The target was a cystatin domain-containing protein: MSLPTIFSPFFLQVKPQLESRENETYNIFTAIIYRTQVVAGINYFIKVQSSDNEYIHLRIFQALPQENQDPSLTDYQTGKTRDDPLVYF

The starting binder was a nanobody, numbered sequentially along its chain: QVQLVESGGGLVQPGGSLRLSCAASGFAFILYPMNWVRQPPGKGLEWVSGILALVDISTYADSVEGRFTIIRDNDKKMVYLQMTSLKTEDTAVYYCAKDDGGEHVLRVGKPSIDSEGQGTQVTVSS

Co-folded model of the target and the binder:
């Protein structure tokens, strides 16, 4: 079973934000694990596989529906491994 | 106080279908991922499916992917599990569970469960 390659509106909005900040194009963008944090909306912390041996930890803010806002990549940490723990940042 | 009430279980033949329902109250439902877990006879809890909060993302255990569909209705504070192509190994007590925001391994499923209901029995037999 393949890991999720996600075409959801959530990831379609977030992937370009990271690519712009890193000046990169990611041909692999597979969500591996996540955590959540409730903050007048939700912070999602997600480990994403970006190549065979590289992982990125993302922090993504999703506002409550009434604010009608797209998810926003608010921070990230590159150079992660599969076994690096996903922690709040 | 968190309350989760499951319903819709029953006896069904292999290949059959059921739709489980979960009525939630006592917490800000829209802000929490929700899950279905099950307990087969004589075994521990097994994660089945999850649906994230505020985003259109659902996840499934390999054993049910393609056969089960998780649905949430934020207005009614309901979670559903539409089950099709049922197998005898799907026999279990099914619980709706509120996520506490801990770590989840996508598609392998290891939810950090805060609360769960009393369950609804699904029996798949000839």
């Amino acid at each position: 079973m393949s890991l999720p390659t996600i075409f959801s509106p959530f990831f379609l909005q977030v992937k370009p934000q990271l690519e712009s900040r890193e000046n990169e194009t990611y041909n692999i963008f597979t969500a591996i694990i996540y955590r959540t944090q409730v903050v007048a909306g939700i912070n999602y912390f997600i480990k994403v596989q970006s190549s065979d041996n590289e992982y990125i930890h993302l922090r993504i803010f999703q506002a409550l529906p009434q604010e009608n806002q797209d998810p926003s990549l608010t921070d990230y940490q590159t150079g992660k491994t599969r076994d690096d723990p996903l922690v709040y940042f | 106080q968190v309350q989760l009430v499951e319903s819709g279980g029953g006896l069904v033949q292999p290949g059959g279908s059921l739709r489980l329902s979960c009525a939630a109250s006592g917490f800000a439902f829209i802000l929490y991922p929700m899950n279905w877990v099950r307990q087969p006879p004589g075994k521990g809890l097994e994660w089945v499916s999850g649906i994230l909060a505020l985003v259109d993302i659902s996840t499934y255990a390999d054993s049910v992917e393609g056969r089960f569909t998780i649905i949430r209705d934020n207005d009614k504070k309901m979670v559903y599990l539409q089950m099709t192509s049922l197998k005898t190994e799907d026999t279990a007590v099914y619980y709706c569970a509120k996520d506490d925001g801990g770590e989840h391994v996508l598609r392998v499923g290891k939810p950090s469960i805060d609360s769960e209901g009393q369950g609804t029995q699904v029996t798949v037999s000839s």

All structures and effects on binding were computed with a model, not measured.

## Design 1: positions 52 and 103

Mutating the binder from L to Y at position 52 and E to L at position 103 reduced predicted binding. L52 had rested against target Y34 and Y44, while E103 had touched target I33 and formed a salt bridge with R35. The variant could not be placed reliably, so crowding by tyrosine and loss of the charge both remained possible causes.

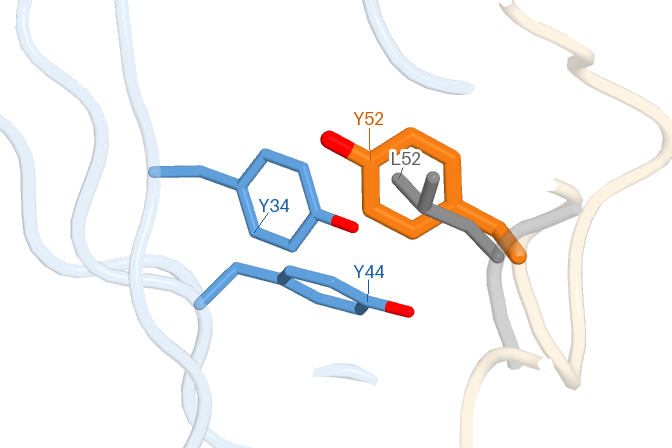
L to Y at position 52, laid onto the earlier pose, with the old side chain gray, the new one orange and target Y34 and Y44 blue. These views use one predicted model apiece and draw its polar contacts as dashes; the text follows the consensus of the predictions, so the two can differ.

## Design 2: positions 31 and 103

With L to F at position 31 and E to Y at position 103, the design ranked lower than the start. Aromatic rings replaced both a leucine lying against target V38 and L64 and the acidic partner of target R35. The resulting pose was uncertain, and neither mutation could be singled out.

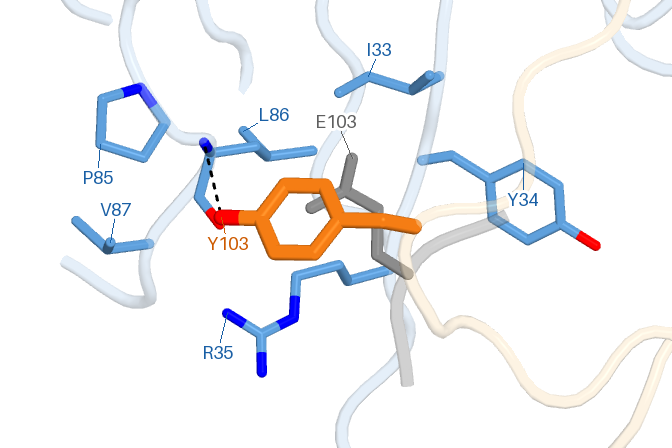
E to Y at position 103, near target I33, R35 and L86.

## Design 3: position 103

On its own, E to W at position 103 was expected to hurt binding. No dependable pose emerged, but the site beside target R35 plausibly suited a flexible acid better than a bulky, neutral ring.

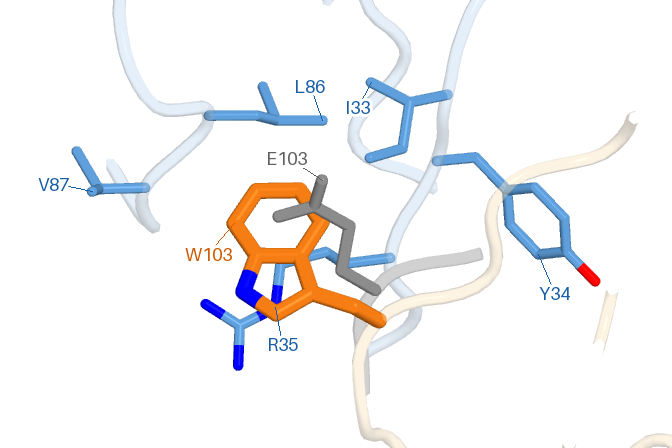
E to W at position 103, with target I33, R35 and L86.

## Design 4: position 54

Changing L to I at position 54 lowered the ranking. The leucine had nestled among target G41, I42, Q62, L64 and P65. Isoleucine is equally large but branches nearer the backbone, so shape may have mattered here, although its placement was too uncertain to confirm this.

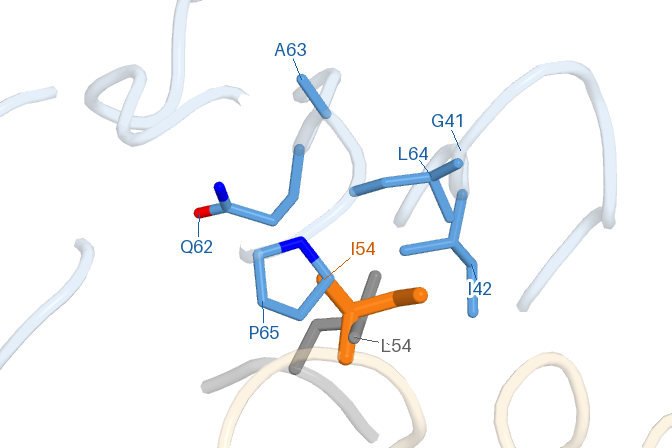
L to I at position 54, among target G41, I42, Q62, L64 and P65.

## Design 5: position 101

Predicted binding fell with G to V at position 101. The glycine's backbone had hydrogen-bonded to target Y88 and to the backbone of target T36. The variant had no trustworthy pose, perhaps because a branched side chain obstructed such a close approach.

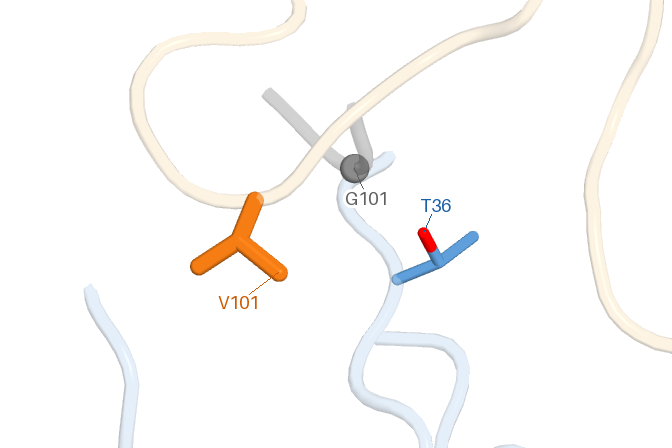
G to V at position 101, laid onto the earlier pose beside target T36.

## Design 6: position 105

The mutation V to D at position 105 improved predicted binding and gave the best design so far. Valine had leaned on target I33, whereas aspartate only grazed I32 and I33. Elsewhere, binder P33 met target T36, binder E65 met target S2, and binder E103 hydrogen-bonded to the backbone of target L86, while binder G101 lost its backbone bond to T36. The gain may have come from this resettling, since the aspartate's own contacts did not explain it.

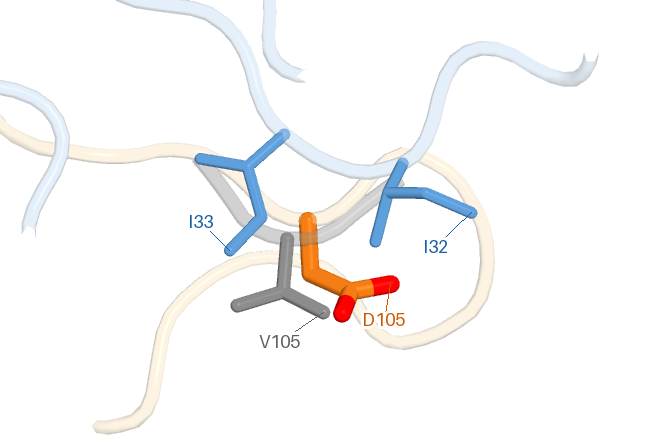
V to D at position 105, next to target I32 and I33.

## Design 7: position 54

Introducing L to E at position 54 ranked the binder far below design 6. The model could not position it with confidence. A likely cause was the cost of burying a charge where leucine had fitted against nonpolar target I42, L64 and P65.

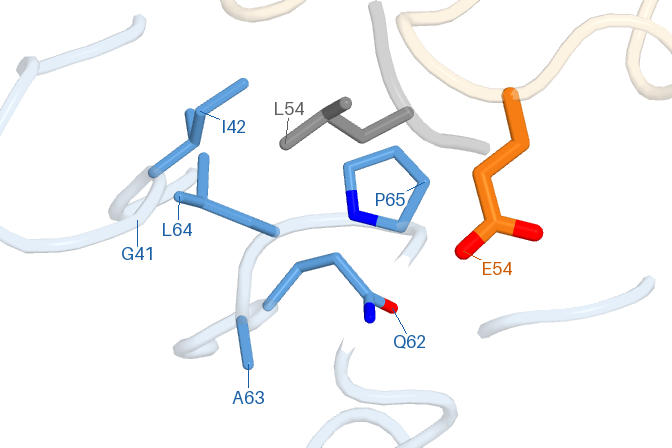
L to E at position 54, with target I42, Q62, L64 and P65.

## Design 8: positions 103 and 104

Together, E to Y at position 103 and H to W at position 104 sharply reduced predicted binding. E103 had contacted target I33, R35 and L86, and H104 had lain against target Y34 with their backbones hydrogen-bonded. Larger rings may have disturbed this pairing along the target's strand, but there was no reliable pose to show it.

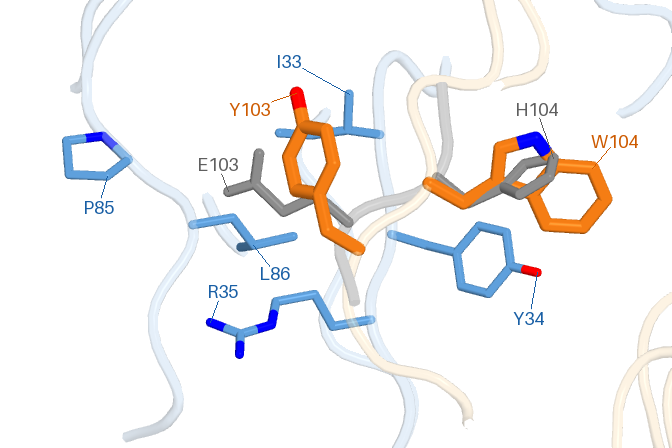
E to Y at position 103 and H to W at position 104, along target I33, Y34 and R35.

## Design 9: positions 56 and 57

A design carrying D to P at position 56 and I to F at position 57 ranked lower than design 6. Proline settled against target P9, which aspartate had only brushed. Phenylalanine kept isoleucine's contact with target F11 and reached P4 and S8, but gave up F10. The added contacts may not have made up for leaving that aromatic surface.

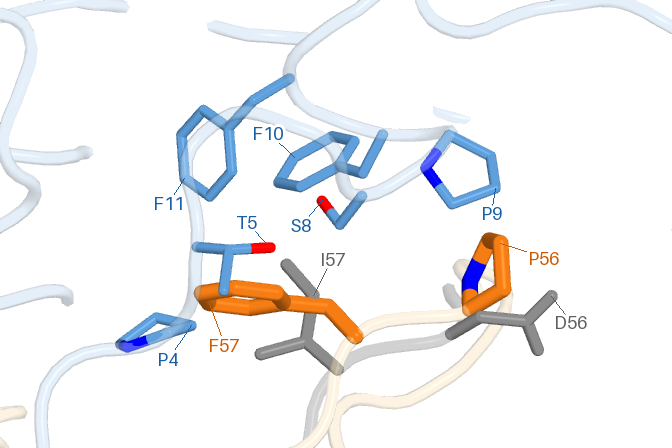
D to P at position 56 and I to F at position 57, near target P4, P9, F10 and F11.

## Design 10: position 104

The single mutation H to L at position 104 was expected to hurt binding badly. Its pose was unresolved. Leucine could in principle keep the backbone bond to target Y34, which suggested that histidine's flat, polar ring also mattered.

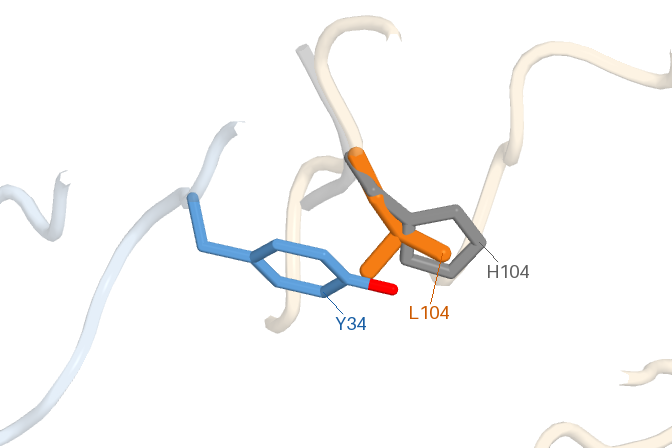
H to L at position 104, beside target Y34.

## Design 11: positions 57 and 108

Combining I to M at position 57 with V to K at position 108 ranked higher than design 6, and both were carried forward. Methionine retained target F10 and F11 and added S8, while neither residue at 108 made a lasting contact. Binder L52 also reached target F10, and binder D56 touched P9 and formed a backbone bond with F10, though binder E103 lost its bond to target L86. Flexible methionine may have fitted this helix better, but it was not tested alone.

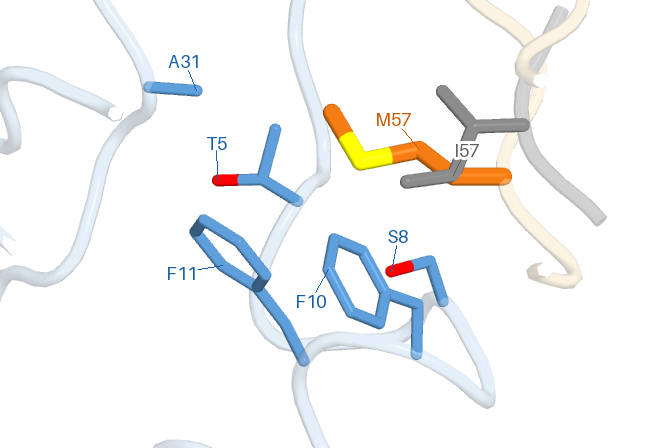
I to M at position 57, with target S8, F10 and F11.

## Design 12: positions 31 and 107

With L to N at position 31 and R to E at position 107, predicted binding improved over design 11, making this the best design so far. Asparagine preserved the contact with target V38. Glutamate kept arginine's packing and backbone bond with target I32 and lost its hydrogen bond to Q49, but replaced a like-charge encounter with target R82 by a salt bridge. Binder D105 also paired with R82, although binder K108 now lay near that positive charge. Charge matching was the likelier explanation, but the two mutations were not separated.

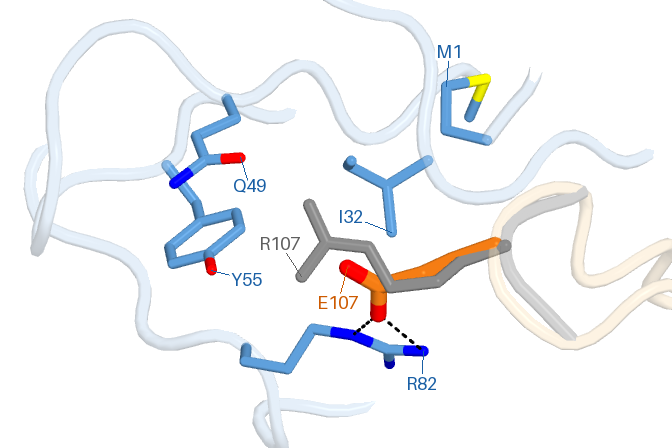
R to E at position 107, near target I32, Q49 and R82.

## Design 13: positions 59 and 106

Mutating T to D at position 59 and L to F at position 106 put the design far below design 12. Position 59, previously without a steady partner, touched target P4. Phenylalanine kept leucine's backbone bond to target I32, but left M1 and pressed against P4 and I32. Binder E107 lost its backbone bond to I32, and binder G101 lost the one it had regained with target T36, suggesting that the strand pairing had loosened.

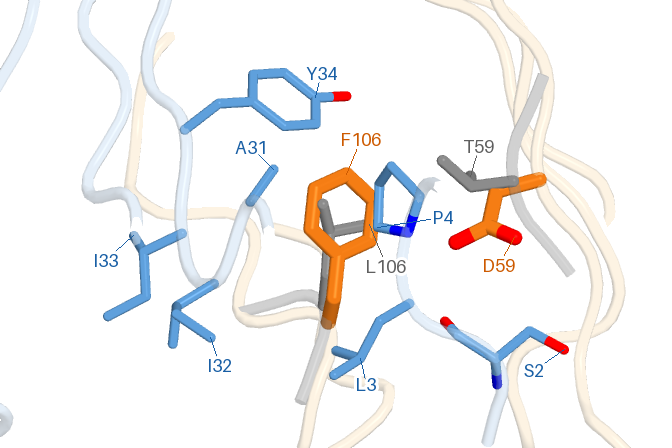
T to D at position 59 and L to F at position 106, with target P4, A31, I32 and Y34.

## Design 14: position 54

Predicted binding dropped steeply with L to T at position 54. Threonine still reached target Q62 and P65, but not G41, I42 or L64. Binder P33 and L52 also left target Y34, and binder A53 lost its backbone hydrogen bond to target Y44. Alongside the isoleucine and glutamate results, this implied that the site favored both leucine's shape and its nonpolar character.

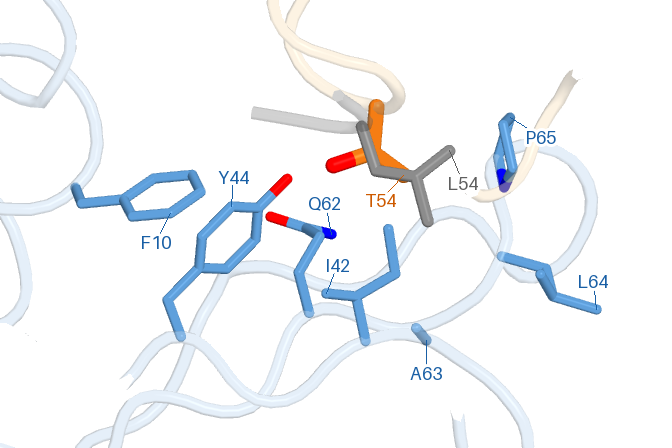
L to T at position 54, among target I42, Q62, L64 and P65.

## Design 15: positions 104 and 107

The pair H to W at position 104 and E to Y at position 107 ranked far lower than design 12. Tryptophan kept the packing and backbone bond with target Y34, but lacked histidine's additional hydrogen bond to it. Tyrosine traded the links to target I32 and R82 for contact with M1 and a bond to the backbone of A31. Binder G101 and E103 gained contacts, while L52 and D56 parted from target F10. Either mutation could have driven the decline.

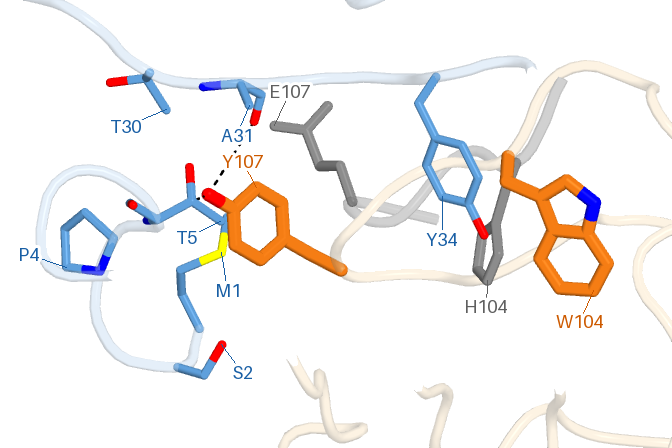
H to W at position 104 and E to Y at position 107, with the old binder laid onto the new pose near target M1, A31 and Y34.

## Design 16: positions 56 and 57

Applied to design 12, D to P at position 56 and M to F at position 57 were expected to hurt binding. Phenylalanine kept all of methionine's partners and added target P4, so leaving F10, as in design 9, could not be a shared cause. Proline still touched target P9 but lost the backbone bond to F10. Binder L52 also left F10, and binder G101 lost its bond to target T36.

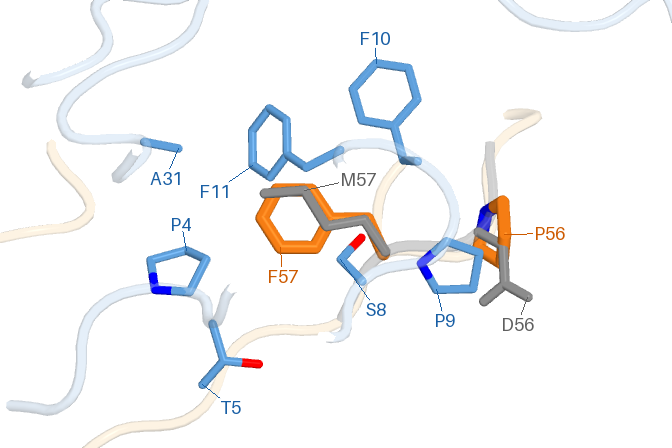
D to P at position 56 and M to F at position 57, beside target P4, P9, F10 and F11.

## Design 17: position 56

By itself, D to P at position 56 reduced predicted binding relative to design 12. The contact with target P9 and the backbone bond to F10 both disappeared. Binder L52 and M57 picked up target I6, while binder P33, L52 and V55 lost target Y34, F10 and Y44, respectively. Proline's rigid ring and missing backbone NH may have hampered every design that carried it, leaving the effect of F57 unknown.

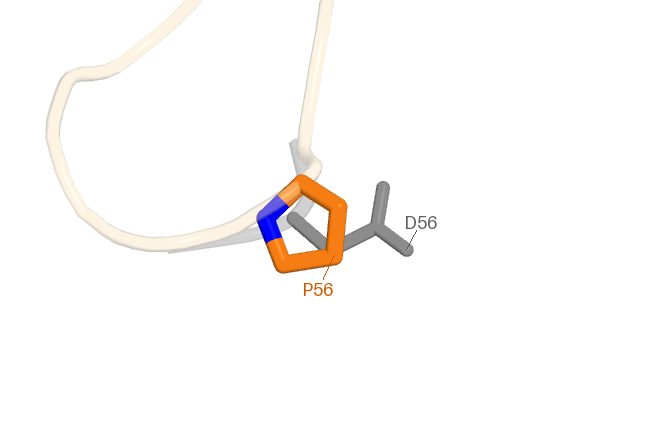
D to P at position 56, with the old binder laid onto the new pose and no target residue close enough to draw.

## What the predictions favored

Design 12 was the best overall and ranked far higher than the start. It carried L to N at position 31, I to M at position 57, V to D at position 105, R to E at position 107 and V to K at position 108.

Its sequence was: QVQLVESGGGLVQPGGSLRLSCAASGFAFINYPMNWVRQPPGKGLEWVSGILALVDMSTYADSVEGRFTIIRDNDKKMVYLQMTSLKTEDTAVYYCAKDDGGEHDLEKGKPSIDSEGQGTQVTVSS

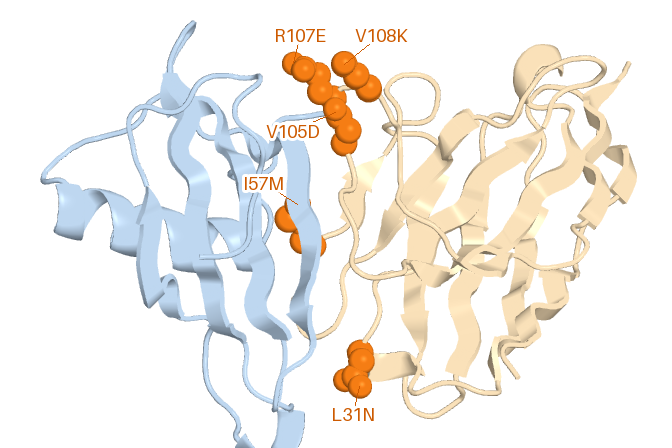
The final complex, with the target pale blue, the binder pale orange and the side chains that differ from the start as orange spheres.

The predictions favored a binder whose backbone paired with the target strand from I32 to T36, through G101, H104, L106 and E107. That stretch did best with tiny glycine at 101, glutamate at 103 and histidine at 104, whose ring could both touch and hydrogen-bond to target Y34. Acids at 105 and 107 complemented target R82.

They also favored leucine at 54 against target I42, L64 and P65, with nonpolar binder L52, V55 and M57 around target F10 and a backbone at 56 free to hydrogen-bond to it. They argued against beta-branched or polar residues at 54, proline at 56 and bulky replacements along the paired strand, though the aromatics at 106 and 107 were tried only alongside other mutations. Extra contacts near the target's N-terminus did not rescue designs that had lost backbone bonds.